Target, the DUF503 domain-containing protein from Myxococcota: MHVGICRFTLLISQSHSLKEKRRVLRRVRDKAKALGVTIAEVGAQDTWQRAELAFAVVAGERDRVDTLVAGVVRHCAGLDGAQLVTARREVLAFGDDWYASAADITAAWDDKAAGEGGDLSWVPSAWLSEEEP

Starting antibody Fv, numbered sequentially along each chain: VH: DVQLQESGPSLVKPSQTLSLTCSVTGDSISNNLWSWIRKFPGNRLEYMGYVEFEGITYYNPSLKSRISITRDTSKNQYYLDLNSVTTEDTATYYCANVGLDYWGQGTLVTVSA VL: DIVLTQSPATLSVTPGNSVSLSCRASQSLAGLLHWYQQKSHESPRLLIKYTSDRLSGIPSRFSGSGSGTDFTLSINSVETEDFGMYFCQQQLDLPLTFGGGTKLEIK

Backbone model:
């Protein structure tokens, strides 16, 4: 099982108010919904001409996740009044069961503590404790 | 018809600050994100950074604290300042929007003693 | 930074023949790859966005394809006006990066 997480930034160059921005974003949300994806605005909520958007997709294989992510970004960025600035994505792989074991999570945290790579801010604080009940 | 035109000195001495202006016509600079790109001798292109409305910037980490990109909405212009230049900063400098579909003509800046 | 490797560095071709230019990325781009043409003494010109979307006004002899890390620009029946440099560019992450270019020249 693979989960793709994408954060992308759109420029909405013709927007002169938050109201005009919301109209463009409604079209973006409708396009994403038609592709089977719910998007959320995750930043730049108070700006007229920029939207930071995020979504996730799940599929059995990495190539399928990559295709789904690409399709959502391309079609949302292709709407009139929207222009892609960047799109950052990660693909997470899970084992034979459909979520990671506690050992897998602990190993990922230890690698992060060693000074490379990703952001663990999404991980609940309770999972970072060494104490056992 | 959006048009971009770079202006500034063609020769800069080592250790000085390279300062360029991009003049935008046919649209307001408040309607886009605006970038600087340079092309070195040998055809290598480097994305330098951008400025958005409200003055928020992104800079390529390769340029660290040497780069500053600013704008003046009343003049419909944005600017590049590159500090402490060396001969390795010799390049053709382009202004463009962030989508890189509108480019200026480019200006060659030579850094030489 | 995402590295884009273009090959070959130079293509010599007789007008009327077809060519393919390669761009390989250091990581999957999710199709967020664009192609530019730059002729002598001109600024870069965007030809193709998102792997295969040809811009308005670009001749239909230009086409793009690819996925993942491997991308191709094809020019069917090269014309004399097509000679120059061709660059790929990724829009997945900052800093935006370009390939080293392929020079298309007359044989």
């Amino acid at each position: 099982m693979h989960v793709g997480i994408c954060r992308f930034t759109l420029l909405i160059s013709q927007s002169h108010s938050l109201k005009e921005k919301r109209r463009v974003l409604r079209r973006v949300r409708d396009k994403a919904k038609a592709l089977g994806v719910t998007i959320a605005e995750v930043g730049a909520q108070d700006t007229w001409q920029r939207a930071e958007l995020a979504f996730a997709v799940v599929a059995g294989e990495r190539d399928r996740v990559d295709t789904l992510v690409a399709g959502v970004v391309r079609h949302c960025a292709g709407l009139d009044g929207a222009q892609l600035v960047t799109a950052r994505r990660e693909v997470l792989a899970f084992g034979d069961d459909w979520y990671a074991s506690a050992a897998d999570i602990t190993a990922a945290w230890d690698d992060k503590a060693a000074g490379e790579g990703g952001d663990l801010s999404w991980v609940p604080s309770a999972w970072l404790s060494e104490e056992e009940p | 018809d959006v048009q971009l035109q770079e202006s500034g000195p063609s020769l800069v001495k080592p250790s000085q600050t390279l300062s360029l202006t991009c003049s935008v016509t046919g649209d307001s600079i408040s309607n886009n994100l605006w970038s600087w790109i340079r092309k070195f001798p040998g055809n290598r292109l480097e994305y330098m950074g951008y400025v958005e409305f409200e003055g928020i910037t992104y800079y390529n980490p390769s340029l660290k604290s040497r780069i500053s990109i600013t704008r003046d909405t009343s003049k419909n212009q944005y600017y590049l300042d590159l500090n402490s230049v060396t001969t390795e900063d010799t390049a053709t400098y382009y202004c463009a929007n962030v989508g890189l579909d509108y480019w200026g003509q480019g200006t060659l800046v030579t850094v030489s003693a | 930074d995402i590295v884009l490797t273009q090959s070959p560095a130079t293509l010599s071709v007789t007008p009327g023949n077809s060519v393919s230019l390669s761009c390989r990325a250091s990581q999957s781009l999710a199709g967020l790859l664009h192609w530019y043409q730059q002729k002598s003494h001109e600024s870069p010109r965007l030809l193709i966005k998102y792997t295969s979307d040809r811009l308005s006004g670009i001749p239909s002899r230009f086409s793009g394809s690819g996925s993942g890390t491997d991308f191709t620009l094809s020019i069917n029946s090269v014309e004399t006006e097509d000679f120059g440099m061709y660059f790929c560019q990724q829009q997945l992450d900052l800093p935006l990066t370009f390939g080293g270019g392929t020079k298309l020249e007359i044989k």

None of these binders has been made or assayed; all structures and binding effects are computed predictions.

## Candidate 1

Flag on light-chain Y50I: predicted affinity loss. In CDR-L2, Tyr50 packs against target Arg74 and Leu84. Isoleucine keeps the Arg74 contact and adds a backbone hydrogen bond to it, but loses Leu84. The shorter side chain probably cannot bridge the target's helix and strand. The starting design remains the parent.

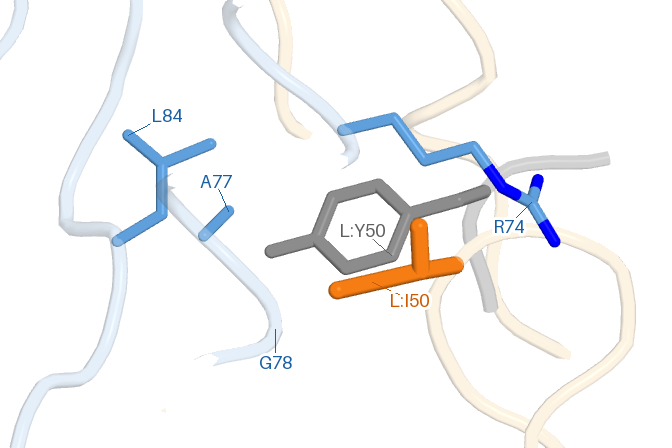
Light-chain Y50I near target Arg74 and Leu84, with the old side chain gray, the new one orange and target residues blue. Only one of the repeated predictions is pictured each time, with dashes for its possible hydrogen bonds; only those that persist from model to model count as bonds in the text.

## Candidate 2

Heavy-chain N31S, F53P and G99S, assessed together against the target: a computed loss in affinity. Phe53 in CDR-H2 rests on target Gln49, which proline only grazes. Position 31 stays peripheral, while Ser99 in CDR-H3 gains a hydrogen bond to target Gln83. Lost packing may outweigh that bond, though no swap is isolated. The parent stays.

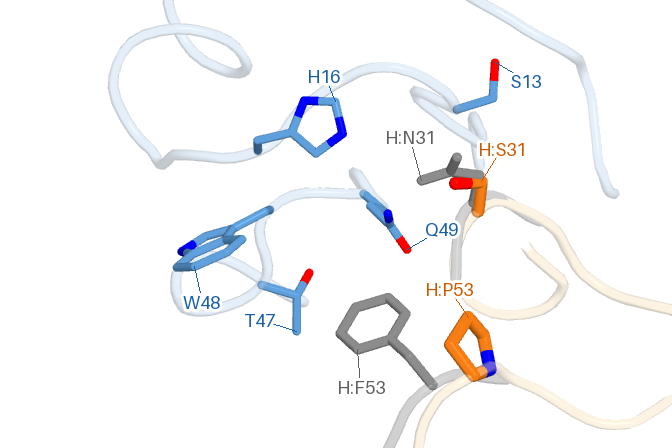
Heavy-chain N31S and F53P near target Ser13, His16 and Gln49.

## Candidate 3

In the modelled complex, the variant with heavy-chain I56R and light-chain L32I and L92Q binds more favorably than the parent. Ile32 in CDR-L1 packs on target Val73, which leucine only brushed. Gln92 in CDR-L3 gives up packing on target Ala87 but extends backbone pairing from Ala87 to Arg88. Arg56 brings a like charge near target Arg50, ordinarily a cost. The light-chain swaps are plausible contributors, and all three carry forward.

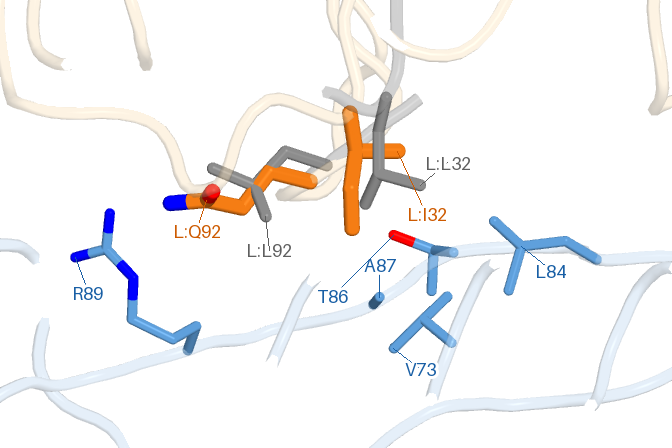
Light-chain L92Q and L32I near target Val73, Leu84 and Ala87.

## Candidate 4

For heavy-chain L33G, the model expects binding to rise. Leu33 in CDR-H1 packs on target Leu11 and Val85, and glycine gives that up. Its neighbors compensate: heavy-chain Asn31 gains a backbone hydrogen bond to target Ser13 and packs on Gln14, while heavy-chain Asn32 trades Leu11 packing for a hydrogen bond to Gln83. Removing the side chain may let the loop settle differently. Gly33 joins the parent.

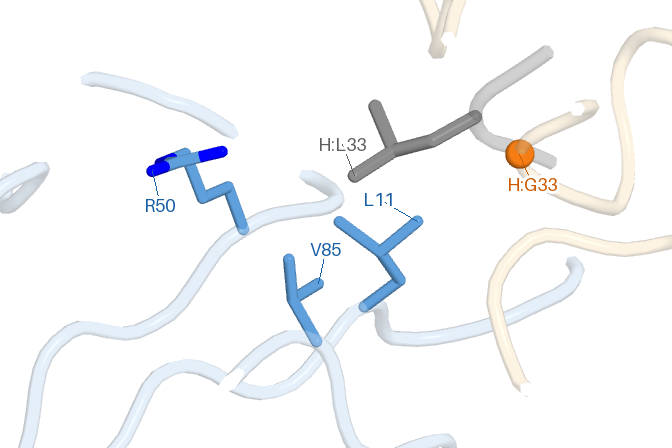
Heavy-chain L33G near target Leu11, Arg50 and Val85.

## Candidate 5

The interaction made by the light-chain L94W variant is predicted to gain strength over the parent. Leu94 in CDR-L3 packs on target Thr86; tryptophan instead meets the target's terminal Pro133. Heavy-chain Tyr58 also gains packing and a hydrogen bond with target Arg50, although the Ser13 bond from heavy-chain Asn31 disappears. Aromatic rings suit proline, but chain ends are often mobile, so the benefit may be indirect. Trp94 is kept.

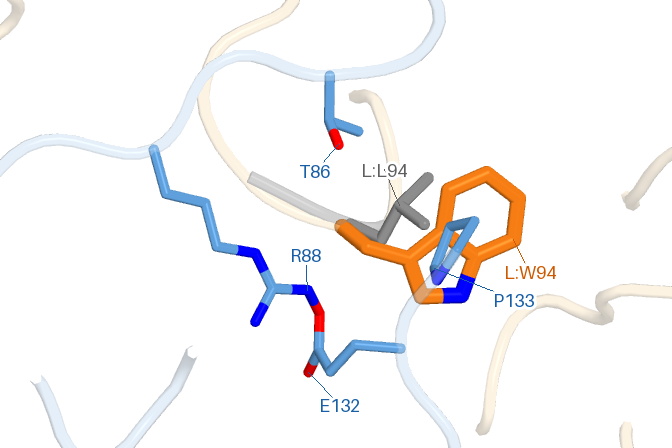
Light-chain L94W near target Thr86, Arg88 and Pro133.

## Candidate 6

Following heavy-chain S30A, N31Q and G99T, predicted binding is sharply reduced. Ala30 loses the backbone hydrogen bond to target Gln49, while Gln31 stays in contact with target Gln14. Thr99 packs on target Gln83 where glycine's backbone bonded to it, and heavy-chain Asn32 and Asn97 lose their Gln83 bonds too. Dismantling this polar network probably accounts for much of the drop. None carries forward.

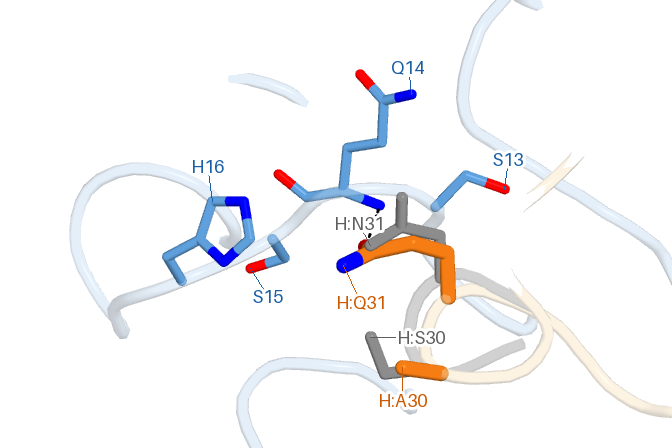
Heavy-chain N31Q and S30A near target Ser13, Gln14 and His16.

## Candidate 7

Flag on light-chain Y50W: affinity is predicted to drop. Tryptophan retains tyrosine's packing on target Arg74 and Leu84 and also reaches Val73, but light-chain Ile32 loses its own Val73 contact. The larger ring may simply displace a neighbor. With both smaller and larger replacements faring worse, tyrosine appears well sized for this site, and it stays.

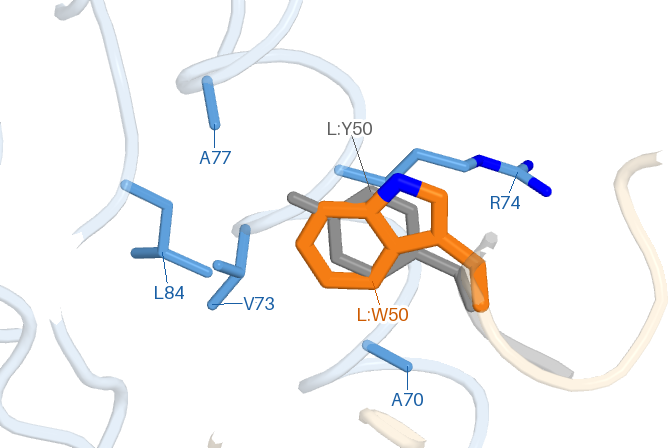
Light-chain Y50W near target Val73, Arg74 and Leu84.

## Candidate 8

Variant heavy-chain Y50F, assessed against the target: a modelled loss in affinity. This CDR-H2 tyrosine packs on target Val85 and Pro133; phenylalanine retains only Val85. A new backbone hydrogen bond from heavy-chain Val98 to target Gln83 does not make up the difference. The hydroxyl, the only group removed, seems useful for reach or polarity. The parent is unchanged.

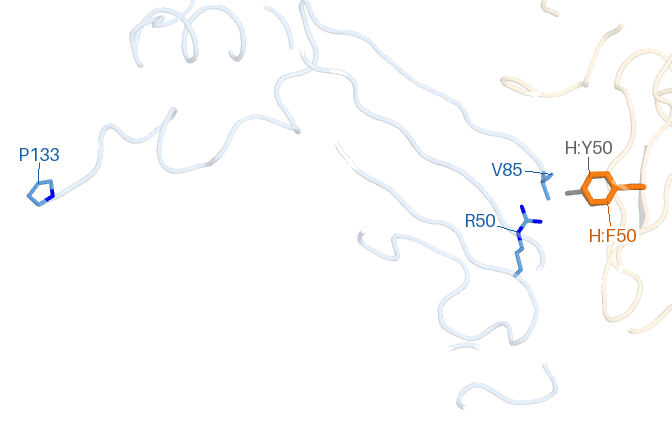
Heavy-chain Y50F near target Arg50, Val85 and Pro133.

## Candidate 9

In the predicted complex, the light-chain Q92T variant binds far less favorably than the parent. Gln92 pairs its backbone with target Ala87, whereas threonine pairs with Arg88 instead. Light-chain Leu29 loses its backbone hydrogen bond to target Arg89, although light-chain Asp93 gains a salt bridge with Arg88. Branching close to the backbone may shift how the loop meets the target strand. Gln92 stays.

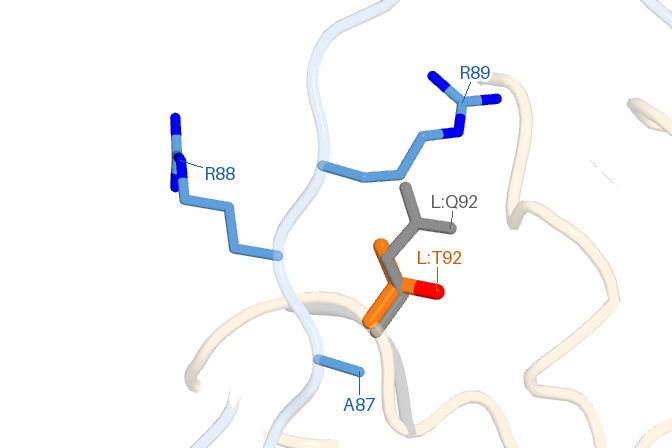
Light-chain Q92T near target Ala87, Arg88 and Arg89.

## Candidate 10

For heavy-chain N97F with light-chain S28N and Q91L, the model expects binding to fall steeply. Gln91 in CDR-L3 hydrogen-bonds to the backbone of target Leu84 and Val85, which leucine's side chain cannot do. Phe97 replaces a hydrogen bond to target Gln83 with packing, and Asn28 keeps only the backbone bond to target Arg89. Each swap removes polar contacts, so the cost may be shared. The parent stands.

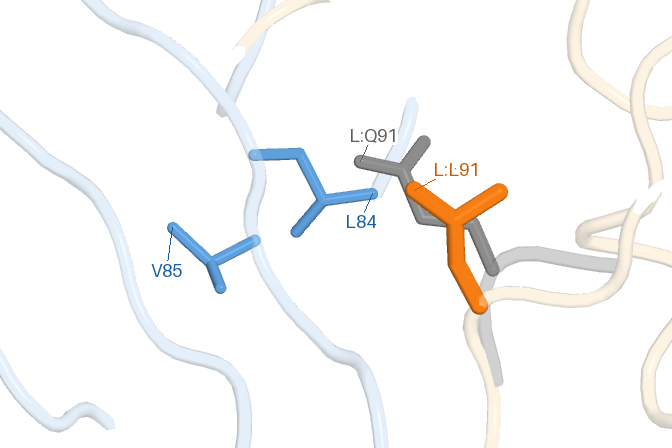
Light-chain Q91L near target Leu84 and Val85.

## Candidate 11

The interaction made by the heavy-chain I29T, F53N and G99S variant gains predicted strength over the parent. Unlike isoleucine, Thr29 engages the target, bonding through its backbone to Ser13 and packing on Gln14. Asn53 gives up phenylalanine's packing on target Leu11 and Gln49, and Ser99 loses glycine's bond to Gln83. Heavy-chain Asn32 now packs on target Leu11 and Ser13 and bonds to the Ile12 backbone. A better-seated CDR-H1 may explain the gain, though no single swap can claim it. All three carry forward.

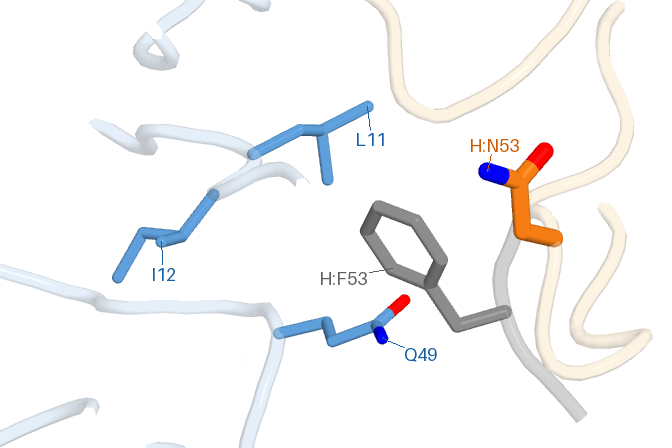
Heavy-chain F53N near target Leu11, Ile12 and Gln49.

## Candidate 12

Following heavy-chain S30M and Y58N plus light-chain Y50H, computed binding is greatly reduced. Met30 adds packing on target Asp80. However, Asn58 loses tyrosine's packing and hydrogen bond with target Arg50, and heavy-chain Tyr50 loses its Arg50 bond as well. Light-chain His50 keeps target Arg74 but misses Leu84, as isoleucine did. Losses at two separate sites probably add up. The parent stays.

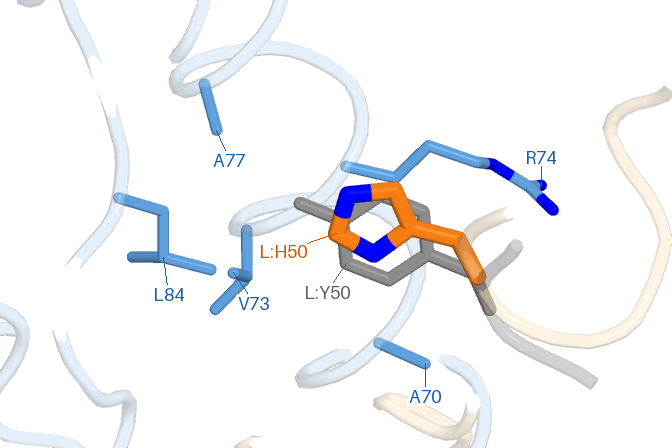
Light-chain Y50H near target Val73, Arg74 and Leu84.

## Candidate 13

Flag on heavy-chain Y50M, E52I and E54T: a large predicted affinity loss. These CDR-H2 positions still pack on target Val85, Leu11 and Gln49, respectively. But Met50 lacks tyrosine's hydrogen bond to target Arg50, and Ile52 lacks glutamate's salt bridge to it. Heavy-chain Thr29 also loses its target contacts. Packing alone seems a poor substitute for polar partners around the arginine. None is kept.

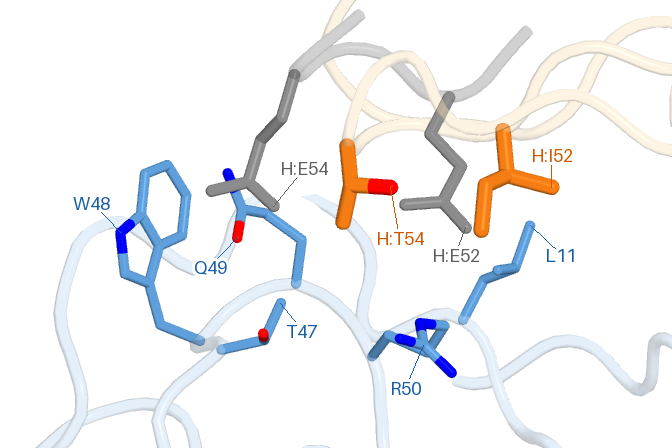
Heavy-chain E54T and E52I near target Leu11, Gln49 and Arg50.

## Candidate 14

Heavy-chain N53P with light-chain Q91E and D93L, assessed against the target: a large computed loss in affinity. The model cannot place this variant reliably, so its contacts are unknown. Chemically, glutamate cannot donate hydrogen bonds to the target backbone as Gln91 can, leucine forfeits the salt bridge from Asp93 to target Arg88, and proline constrains CDR-H2. Any of these could contribute. The parent is retained.

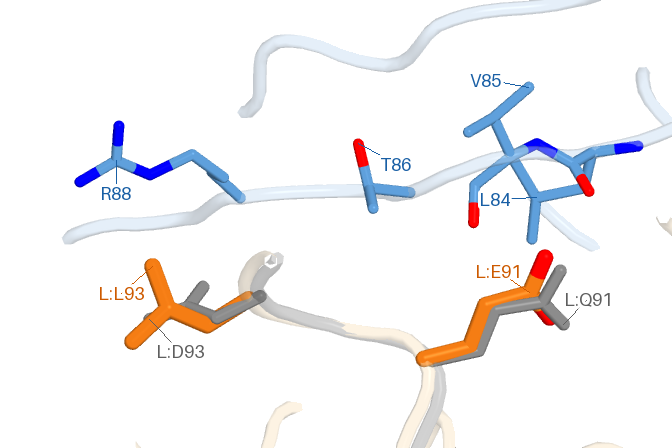
Light-chain Q91E and D93L, laid onto the parent's pose, near target Leu84, Val85 and Arg88.

## Candidate 15

In the modelled complex, the variant with heavy-chain Y58N and light-chain L29R and L96F binds much less favorably than the parent. Asn58 again leaves target Arg50, and heavy-chain Tyr50 again loses its bond there. Arg29 packs against like-charged target Arg89 and lacks leucine's backbone bond to it. Phe96 adds packing on target Thr86, apparently too little to offset the disruption at both arginines. All three are dropped.

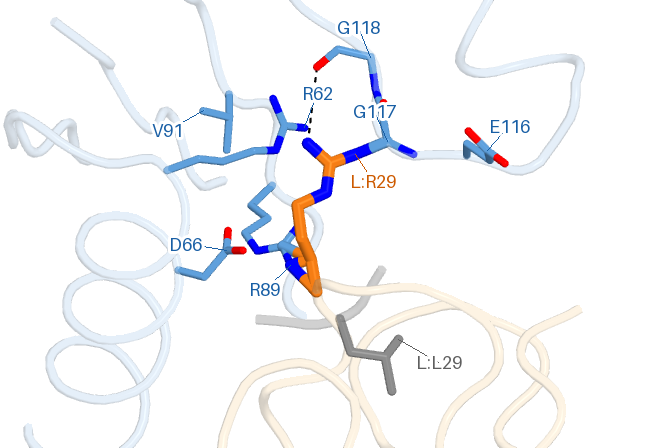
Light-chain L29R near target Arg62, Asp66 and Arg89.

## Candidate 16

For light-chain Q91G, the model expects binding to fall sharply. Glycine preserves backbone pairing with target Ala87 but loses all of glutamine's packing and hydrogen bonds with Leu84 and Val85. New packing of light-chain Ile32 on target Ala87 does not compensate. This lone swap points to the Gln91 side chain as an anchor, and it stays.

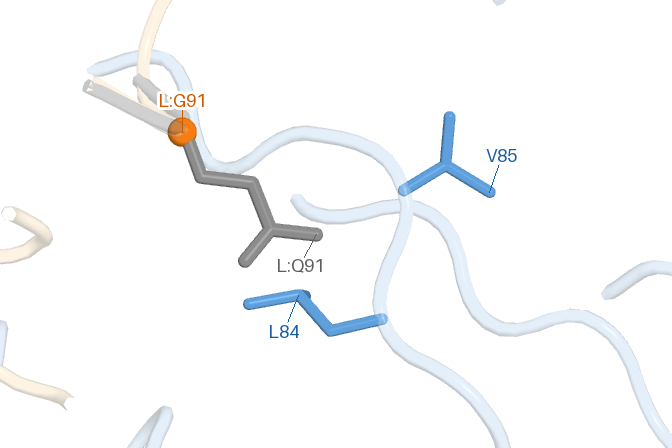
Light-chain Q91G near target Leu84 and Val85.

## Final design

Candidate 11 is the best overall, with a confidently modelled interface and predicted binding far better than the start. It carries heavy-chain I29T, L33G, F53N, I56R and G99S, and light-chain L32I, L92Q and L94W.

Final sequence: VH: DVQLQESGPSLVKPSQTLSLTCSVTGDSTSNNGWSWIRKFPGNRLEYMGYVENEGRTYYNPSLKSRISITRDTSKNQYYLDLNSVTTEDTATYYCANVSLDYWGQGTLVTVSA VL: DIVLTQSPATLSVTPGNSVSLSCRASQSLAGILHWYQQKSHESPRLLIKYTSDRLSGIPSRFSGSGSGTDFTLSINSVETEDFGMYFCQQQQDWPLTFGGGTKLEIK

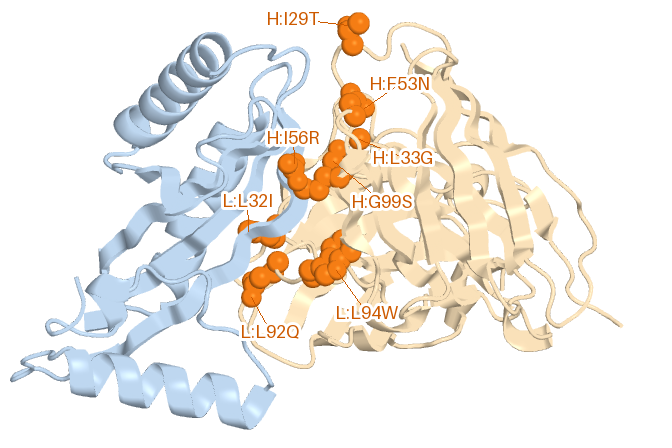
The whole final complex, with the target pale blue, the binder pale orange and side chains that differ from the start as orange spheres.

## What the target wants

The predictions favor a light chain that follows the target strand from Leu84 to Arg89. Light-chain Gln91 supplies an amide for the strand's backbone, Gln92 continues the backbone pairing, Asp93 meets target Arg88, and Ser28 and Leu29 bond to target Arg89. Against the target helix, the light chain offers compact, hydrophobic Ile32 to Val73, and the Tyr50 ring and acidic Asp53 to Arg74. Tryptophan is favored at light-chain 94, although its Pro133 contact does not persist in the final model.

On the heavy chain, the predictions favor surrounding target Arg50 with the Glu52 carboxylate and the Tyr50 and Tyr58 hydroxyls, while Val98 covers target Leu11 and Val85. In CDR-H1 they favor glycine at 33, with small polar Thr29 and Asn32 along target residues 11 to 14.

They disfavor stripping the side chain from light-chain 91, threonine at light-chain 92, and replacing either chain's Tyr50. Combined swaps also caution against removing the polar partners of target Arg50 or Gln83, or placing positive charge beside target Arg89.